# Minibinder mutations against an Mth938-like domain-containing protein

The target is an Mth938-like domain-containing protein from Pseudomonadota.

Target sequence: MIPPGPASGGRAPDDKTLPAPDPAQVQLIRSYGPGRFLISDREWRTPVLVTPRATTAWSVTRAEDLSLESLAALKVDPAPAEILVLGCGARAIFVPAGLRAALKAAGLALEVVDTGSACRIYNVLLAESRRVAAALIPL

Starting binder sequence: QLPPPTPGEVARIYAFFRRRLFERAEEKGKSPEFARSLFREFVRLYETNPAYPSPDEAFFEVSKKIN

Co-folded model of the target and the binder:
């Protein structure tokens, strides 16, 4: 059963987009605190990669170790993100211009902020039905 | 419930949401003054209206006016 709502995306094979996720399964960040996130109905105690359809553990433990390779899980999403919100922990880090350029060439506009701001920005962009992902280091 | 934002988080949110409002307004053919007025309303809602205790809720409300 497909839940009702203002869903973007397609339905059957004649549609060019995937169906919107169920509202109960949409990966909305419901809470965060030291060392943890509550995303949809699941708690995470690791760094995470978050998309509207799925959350997975992220191999990066410090934001400074961000690399294009570390984001490989985002490449397999059939509705790839256009915006990546990087939550760096307590404070945003500087991201070198070369890495920003590599991410942009891969289709990702990078927003770099502390993790609390990242969670809020991700939720807003999710509510706007933007193709957004978040890469989050817990506080 | 998201925790209350710290002052640093508020500053980052204000900077991002201001940029976002101007970008969306431009996409819809609205003036920069229209975008500026929405940003002022966003700040007012968040800072003074108890119905909007979170900056993301206040932003969502004002962003509706761009459409």
């Amino acid at each position: 059963m497909i839940p009702p709502g203002p869903a973007s995306g397609g339905r059957a094979p004649d549609d060019k987009t995937l169906p919107a996720p169920d509202p109960a399964q949409v990966q909305l960040i419901r809470s965060y605190g030291p060392g943890r996130f509550l995303i949809s109905d699941r708690e995470w105690r690791t760094p995470v990669l978050v998309t509207p359809r799925a959350t997975t553990a992220w191999s990066v433990t410090r934001a400074e170790d961000l690399s294009l390779e570390s984001l490989a899980a985002l490449k397999v999403d059939p509705a790839p993100a256009e915006i990546l919100v990087l939550g760096c922990g307590a404070r945003a880090i500087f991201v070198p211009a070369g890495l920003r350029a590599a991410l942009k060439a891969a289709g990702l506009a990078l927003e770099v902020v502390d993790t609390g701001s990242a969670c809020r920005i991700y939720n807003v962009l999710l509510a706007e039905s933007r193709r957004v992902a978040a890469a989050l280091i817990p506080l | 419930q998201l925790p209350p934002p710290t002052p640093g988080e508020v500053a980052r949110i204000y900077a991002f949401f201001r940029r976002r409002l101007f970008e969306r307004a431009e996409e819809k053919g609205k003036s920069p003054e229209f975008a500026r007025s929405l940003f002022r309303e966003f700040v007012r809602l968040y800072e003074t209206n108890p119905a909007y205790p979170s900056p993301d809720e206040a932003f969502f409300e004002v962003s509706k006016k761009i459409n």

All structures and binding changes here are computational predictions, unconfirmed by measurement.

## Round 1: leucine 2 to phenylalanine, proline 4 to glutamate

These binder mutations are expected to leave affinity intact, so the starting design remains the reference, the best so far. In the binder's opening loop, Leu2 rests against target Ser31, Tyr32 and Arg120. The larger phenylalanine also reaches target Ile29, Arg30 and Cys119, without evident benefit. Position 4 only grazes the target either way.

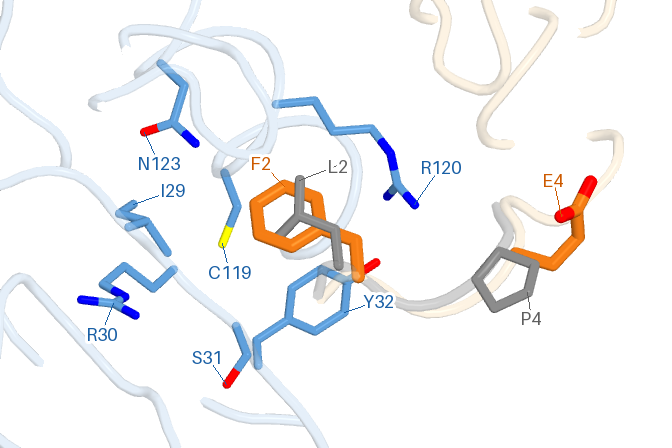
Leucine 2 to phenylalanine and proline 4 to glutamate near target Tyr32 and Arg120, with old side chains gray, new ones orange and target residues blue. In every panel, a dashed line is a polar contact in that particular model; a bond that most other predictions lack is treated as absent in the text.

## Round 2: isoleucine 13 to tyrosine

The predicted interface is worse than the reference's, and tyrosine is dropped. Ile13, in binder helix 1, lies against target Arg120. The variant has no reliable pose, but a bulky ring may crowd this site.

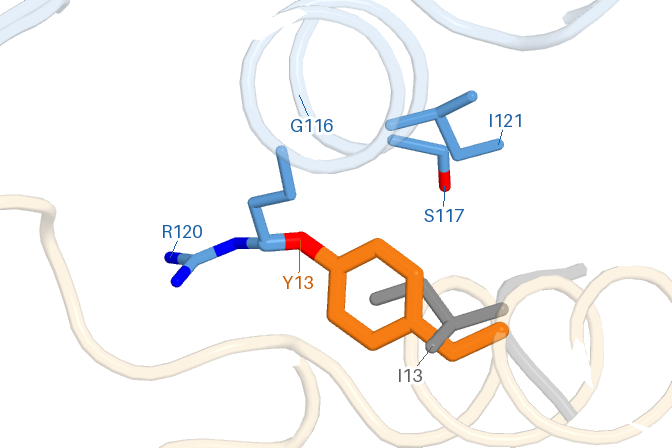
Isoleucine 13 to tyrosine beside target Ser117, Arg120 and Ile121.

## Round 3: leucine 2 to isoleucine, proline 5 to serine

This pair is predicted to make a worse binder and is set aside. Both original loop residues touch target Arg120, and the variant's placement is uncertain. Isoleucine branches closer to the backbone and serine lacks proline's rigidity, so either could unsettle the loop.

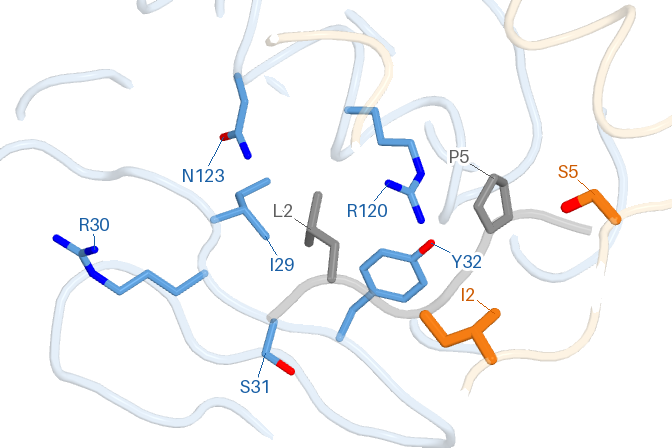
Leucine 2 to isoleucine and proline 5 to serine, overlaid on the reference pose near target Tyr32 and Arg120.

## Round 4: proline 5 to aspartate, isoleucine 13 to threonine

Carrying these mutations, the modelled complex appears less stable, so the reference stands. Two nonpolar side chains that meet target Arg120 become polar. No dependable pose emerges, but lost packing may outweigh any attraction between aspartate and arginine.

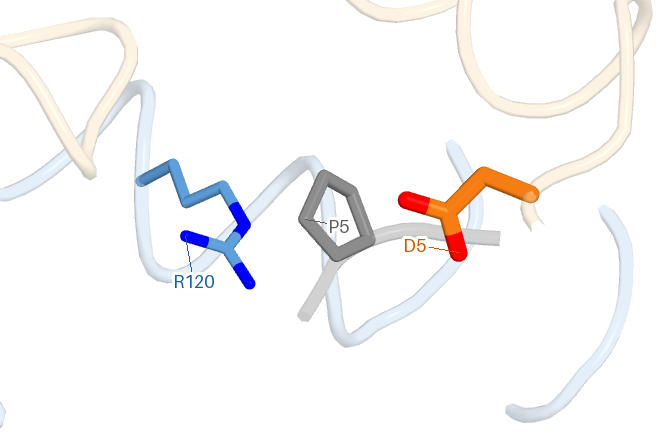
Proline 5 to aspartate, overlaid on the reference pose beside target Arg120.

## Round 5: glutamate 9 to tyrosine, phenylalanine 17 to methionine

With both present, the binder's hold is expected to loosen, and neither is kept. In binder helix 1, Glu9 contacts target Gly116 and Phe17 covers target Val124. The variant cannot be placed reliably, leaving the cause unresolved.

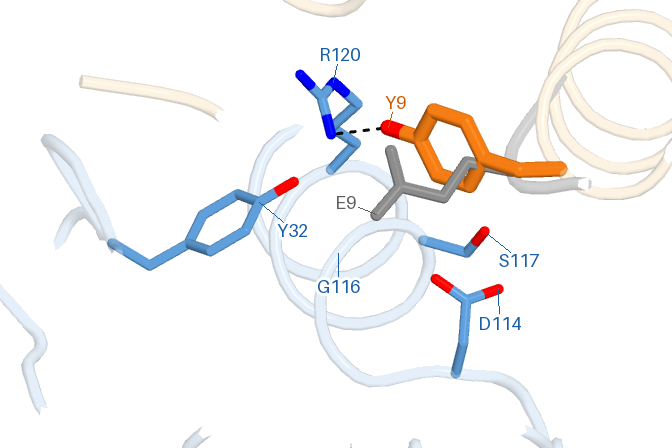
Glutamate 9 to tyrosine near target Tyr32, Asp114 and Gly116.

## Round 6: isoleucine 13 to lysine, phenylalanine 60 to arginine

These mutations are expected to lower affinity and are discarded. Lysine brings positive charge toward target Arg120, while arginine replaces a helix 3 ring that rests on target Ala127. Repulsion and lost hydrophobic contact are both plausible, though no trustworthy pose shows either.

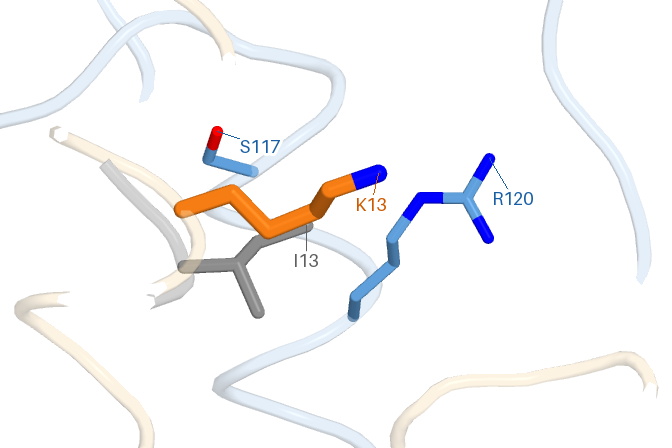
Isoleucine 13 to lysine, overlaid on the reference pose near target Ser117 and Arg120.

## Round 7: arginine 12 to serine

The predicted interface is far better, and this variant becomes the reference. Arg12, in binder helix 1, only brushes target Val113, Asp114 and Ser117, whereas serine hydrogen-bonds to Asp114. A small hydroxyl probably fits where a long side chain cannot settle, despite its complementary charge. Other contacts shift too: binder Pro55 now meets target Arg120, and binder Pro5 leaves it.

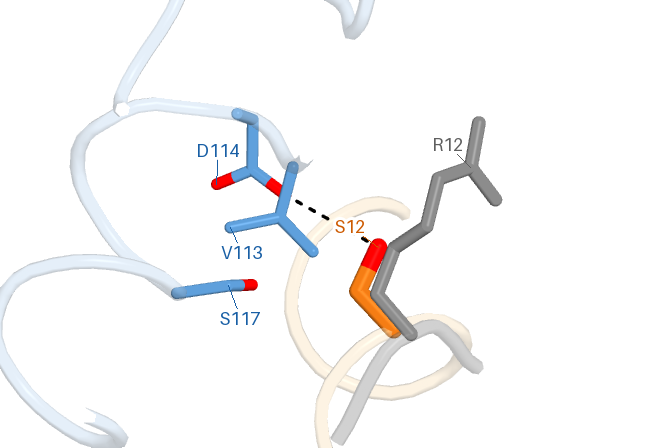
Arginine 12 to serine beside target Val113, Asp114 and Ser117.

## Round 8: glutamate 9 to glutamine, phenylalanine 60 to methionine

This pair is predicted to make a worse binder and is dropped. In the reference, binder Glu9 hydrogen-bonds to target Tyr32 and Ser117 but sits near the similarly charged Asp114. Glutamine removes that repulsion and bonds to Asp114 instead, giving up both earlier bonds. Methionine largely loses phenylalanine's contact with target Val124 and Ala127. Either loss could be responsible.

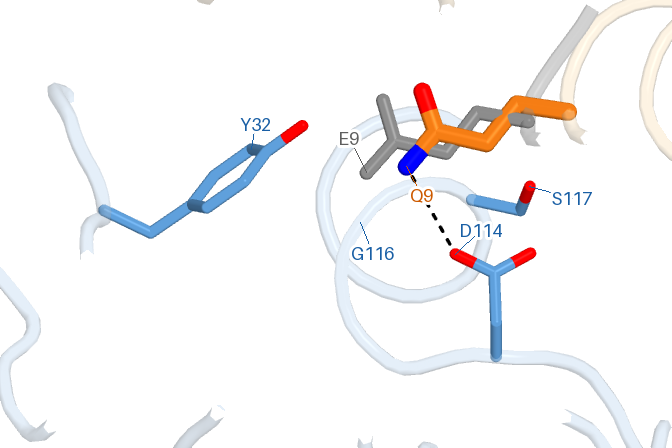
Glutamate 9 to glutamine among target Tyr32, Asp114 and Ser117.

## Round 9: isoleucine 13 to leucine, arginine 20 to histidine

These helix 1 mutations are expected to raise affinity, and both enter the reference. Leucine keeps isoleucine's contacts with target Ser117 and Arg120 and adds Ile121. Histidine trades a salt bridge with target Glu128 for a hydrogen bond and packing, and removes a positive charge near target Arg130. Better fit and less repulsion may both contribute, but their effects cannot be separated.

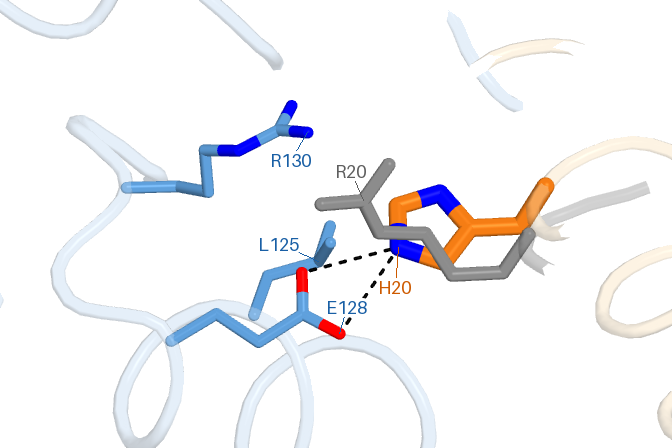
Arginine 20 to histidine near target Leu125, Glu128 and Arg130.

## Round 10: proline 3 to tryptophan, aspartate 56 to tyrosine

Carrying this pair, the modelled complex appears far less stable, and the reference stands. Binder Pro3 lies against target Tyr32 and makes a backbone hydrogen bond to target Arg120, which also forms a salt bridge with Asp56 in binder helix 3. The variant's pose is uncertain, but tyrosine cannot supply that charge, and tryptophan may distort the loop.

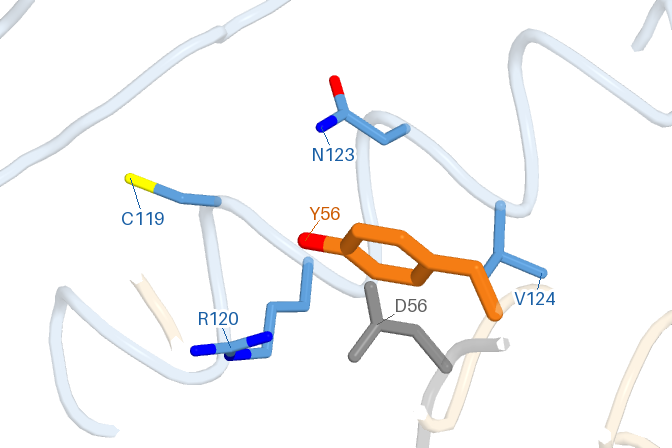
Aspartate 56 to tyrosine, overlaid on the reference pose near target Arg120 and Val124.

## Round 11: glutamate 9 to glutamine, leucine 13 to phenylalanine

With both present, the binder's hold is predicted to loosen greatly, so neither is kept. Glutamine again abandons target Tyr32 and Ser117 for Asp114. Phenylalanine retains only target Arg120 among leucine's partners. The binder's loop also loses a backbone hydrogen bond to target Arg30, suggesting that the disturbance spreads.

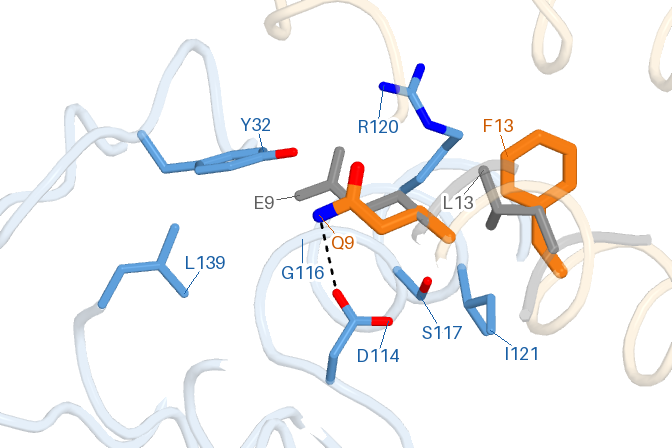
Glutamate 9 to glutamine and leucine 13 to phenylalanine near target Tyr32, Asp114 and Arg120.

## Round 12: leucine 13 to phenylalanine

With this mutation alone, the predicted interface is worse, and leucine stays. The ring again loses target Ser117 and Ile121, suggesting, as tyrosine does, a site poorly shaped for aromatics. The larger decline in round 11 implies that glutamine at binder position 9 adds its own cost.

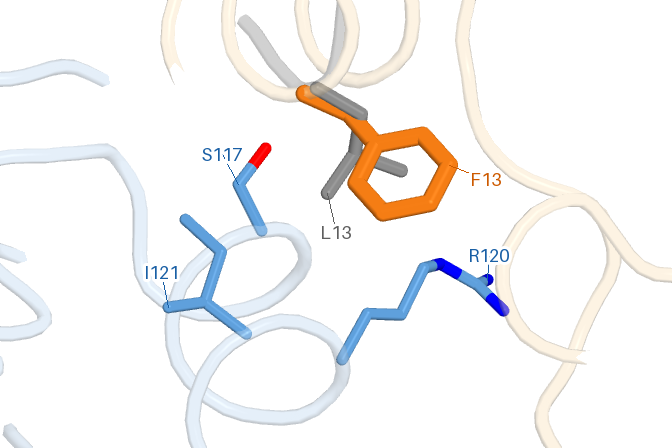
Leucine 13 to phenylalanine beside target Ser117, Arg120 and Ile121.

## Round 13: aspartate 56 to glutamate

This mutation is predicted to make an about equally good binder, so the reference keeps aspartate. Both acids lie against target Arg120 and form a salt bridge with it. Charge seems to matter more here than exact length.

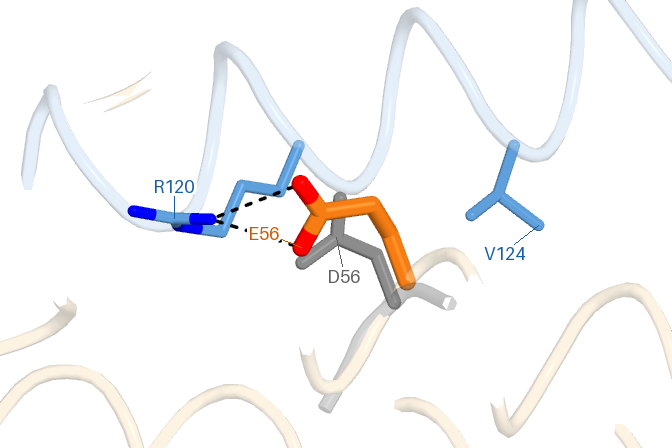
Aspartate 56 to glutamate beside target Arg120 and Val124.

## Round 14: serine 12 to aspartate, aspartate 56 to glycine

Carrying these mutations, the modelled complex appears far less stable, and both are discarded. Binder position 12 exchanges its hydrogen bond to target Asp114 for a like-charge encounter. Glycine removes position 56's salt bridge to target Arg120. Binder Glu9 now pairs with that arginine, apparently without making up for these changes.

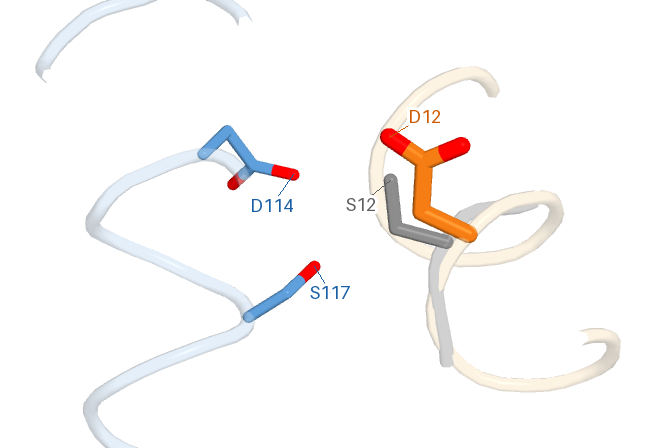
Serine 12 to aspartate beside target Asp114 and Ser117.

## Round 15: arginine 24 to leucine, glutamate 57 to alanine

With both present, the binder's hold is expected to tighten, and this becomes the reference. Arg24, in binder helix 1, presses against the likewise positive target Arg130, whereas leucine makes only glancing contact. Position 57, in helix 3, has no lasting target contact before or after. Relief of repulsion is a plausible explanation, alongside renewed packing of binder Phe60 against target Val124, but neither mutation is tested alone.

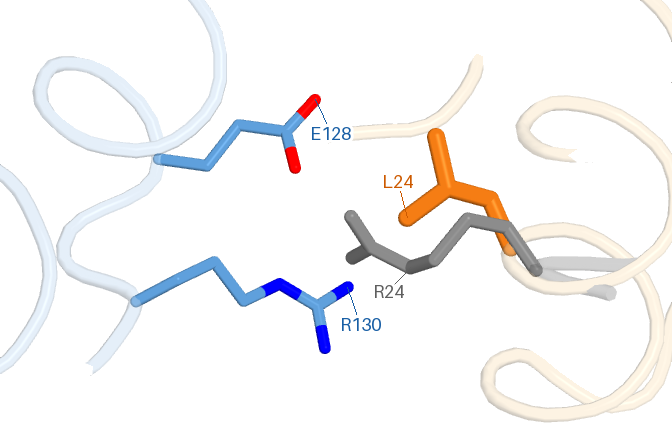
Arginine 24 to leucine near target Glu128 and Arg130.

## Round 16: glycine 8 to asparagine, phenylalanine 60 to valine

This pair is expected to leave affinity about the same and is not carried forward. In binder helix 1, glycine only skims target Asp114, while asparagine hydrogen-bonds to target Arg91. The smaller valine gives up phenylalanine's packing against target Met1, Val124 and Ala127. The gain and loss may cancel.

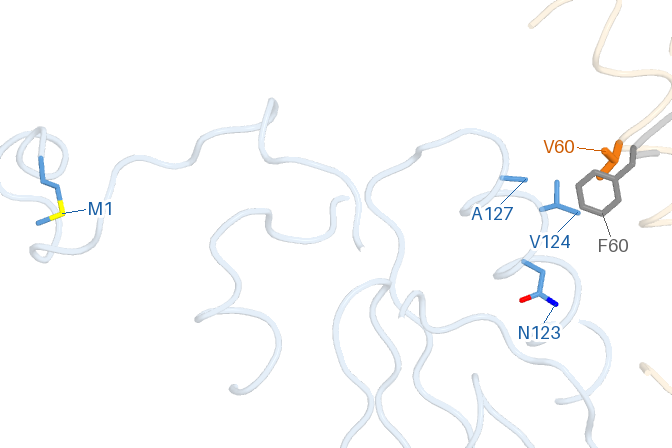
Phenylalanine 60 to valine near target Met1, Val124 and Ala127.

## Round 17: leucine 2 to phenylalanine, phenylalanine 60 to tyrosine

The predicted interface is about equal to that of the reference, which stays. Binder Phe2 again extends to target Ile29, Arg30 and Cys119, while binder Tyr60 keeps target Val124 but loses Met1 and Ala127. As in round 1, broader loop contact comes with no net gain.

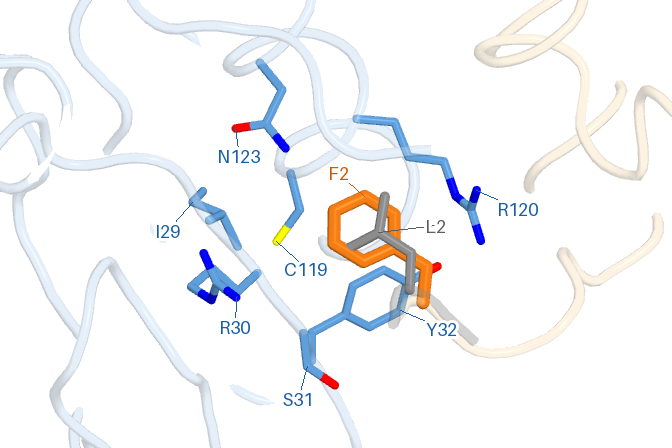
Leucine 2 to phenylalanine among target Ile29, Tyr32, Cys119 and Arg120.

## Round 18: proline 3 to methionine, phenylalanine 16 to histidine

This pair is predicted to make a far worse binder and is dropped. In the reference, binder Pro3 meets target Tyr32 and Arg120, while Phe16, in binder helix 1, covers target Glu111, Ile121 and Leu125. Methionine may slacken the loop, and polar histidine may suit that largely hydrophobic patch poorly, but the variant has no reliable pose to support either idea.

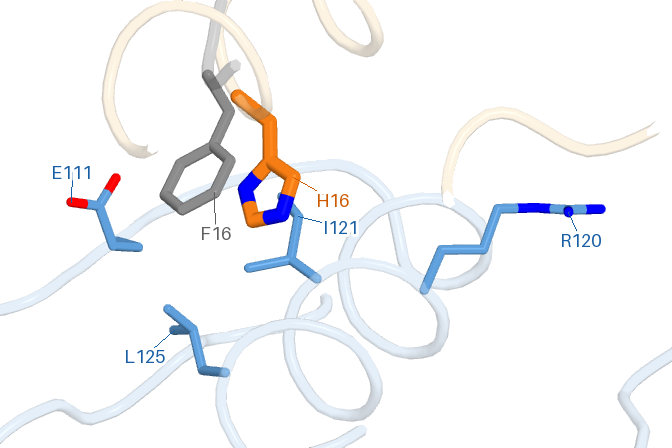
Phenylalanine 16 to histidine, overlaid on the reference pose near target Glu111, Ile121 and Leu125.

## The resulting design

The round 15 variant ranks highest and is predicted to bind far better than the start. It carries arginine 12 to serine, isoleucine 13 to leucine, arginine 20 to histidine, arginine 24 to leucine and glutamate 57 to alanine.

Final binder sequence: QLPPPTPGEVASLYAFFRRHLFELAEEKGKSPEFARSLFREFVRLYETNPAYPSPDAAFFEVSKKIN

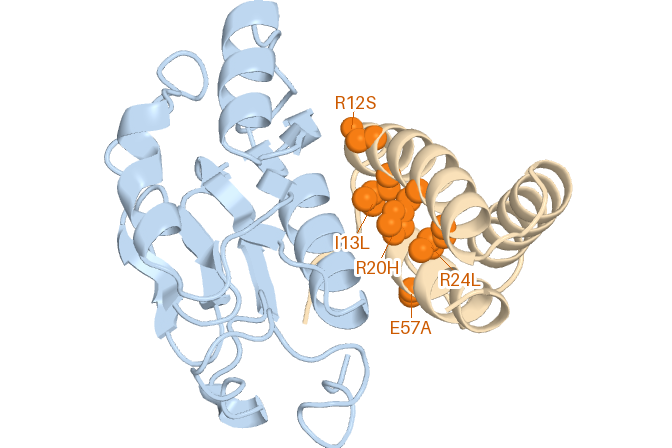
The final complex, with the target pale blue, the binder pale orange and side chains that differ from the start as orange spheres.

## What this target wants from a binder

Along binder helix 1, the predictions favor glutamate at 9 for target Tyr32 and Ser117, a small hydrogen-bond donor at 12 for target Asp114, and leucine at 13 reaching target Ile121. Binder Phe16, Phe17, Phe59 and Phe60 cover the target's hydrophobic Ile121, Val124, Leu125 and Ala127, while binder Arg19 pairs with target Glu111.

Around target Arg120, the models favor either acid at binder position 56 and a loop with leucine or phenylalanine at 2 and proline at 3. Near target Arg130, they favor uncharged residues at binder positions 20 and 24, with binder Glu27 supplying a salt bridge.

The predictions most directly disfavor arginine at binder position 12 and aromatic rings at 13. Paired mutations also caution, less conclusively, against an acid at 12, polar residues at 13 or 16, and losing the negative charge at 9 or 56.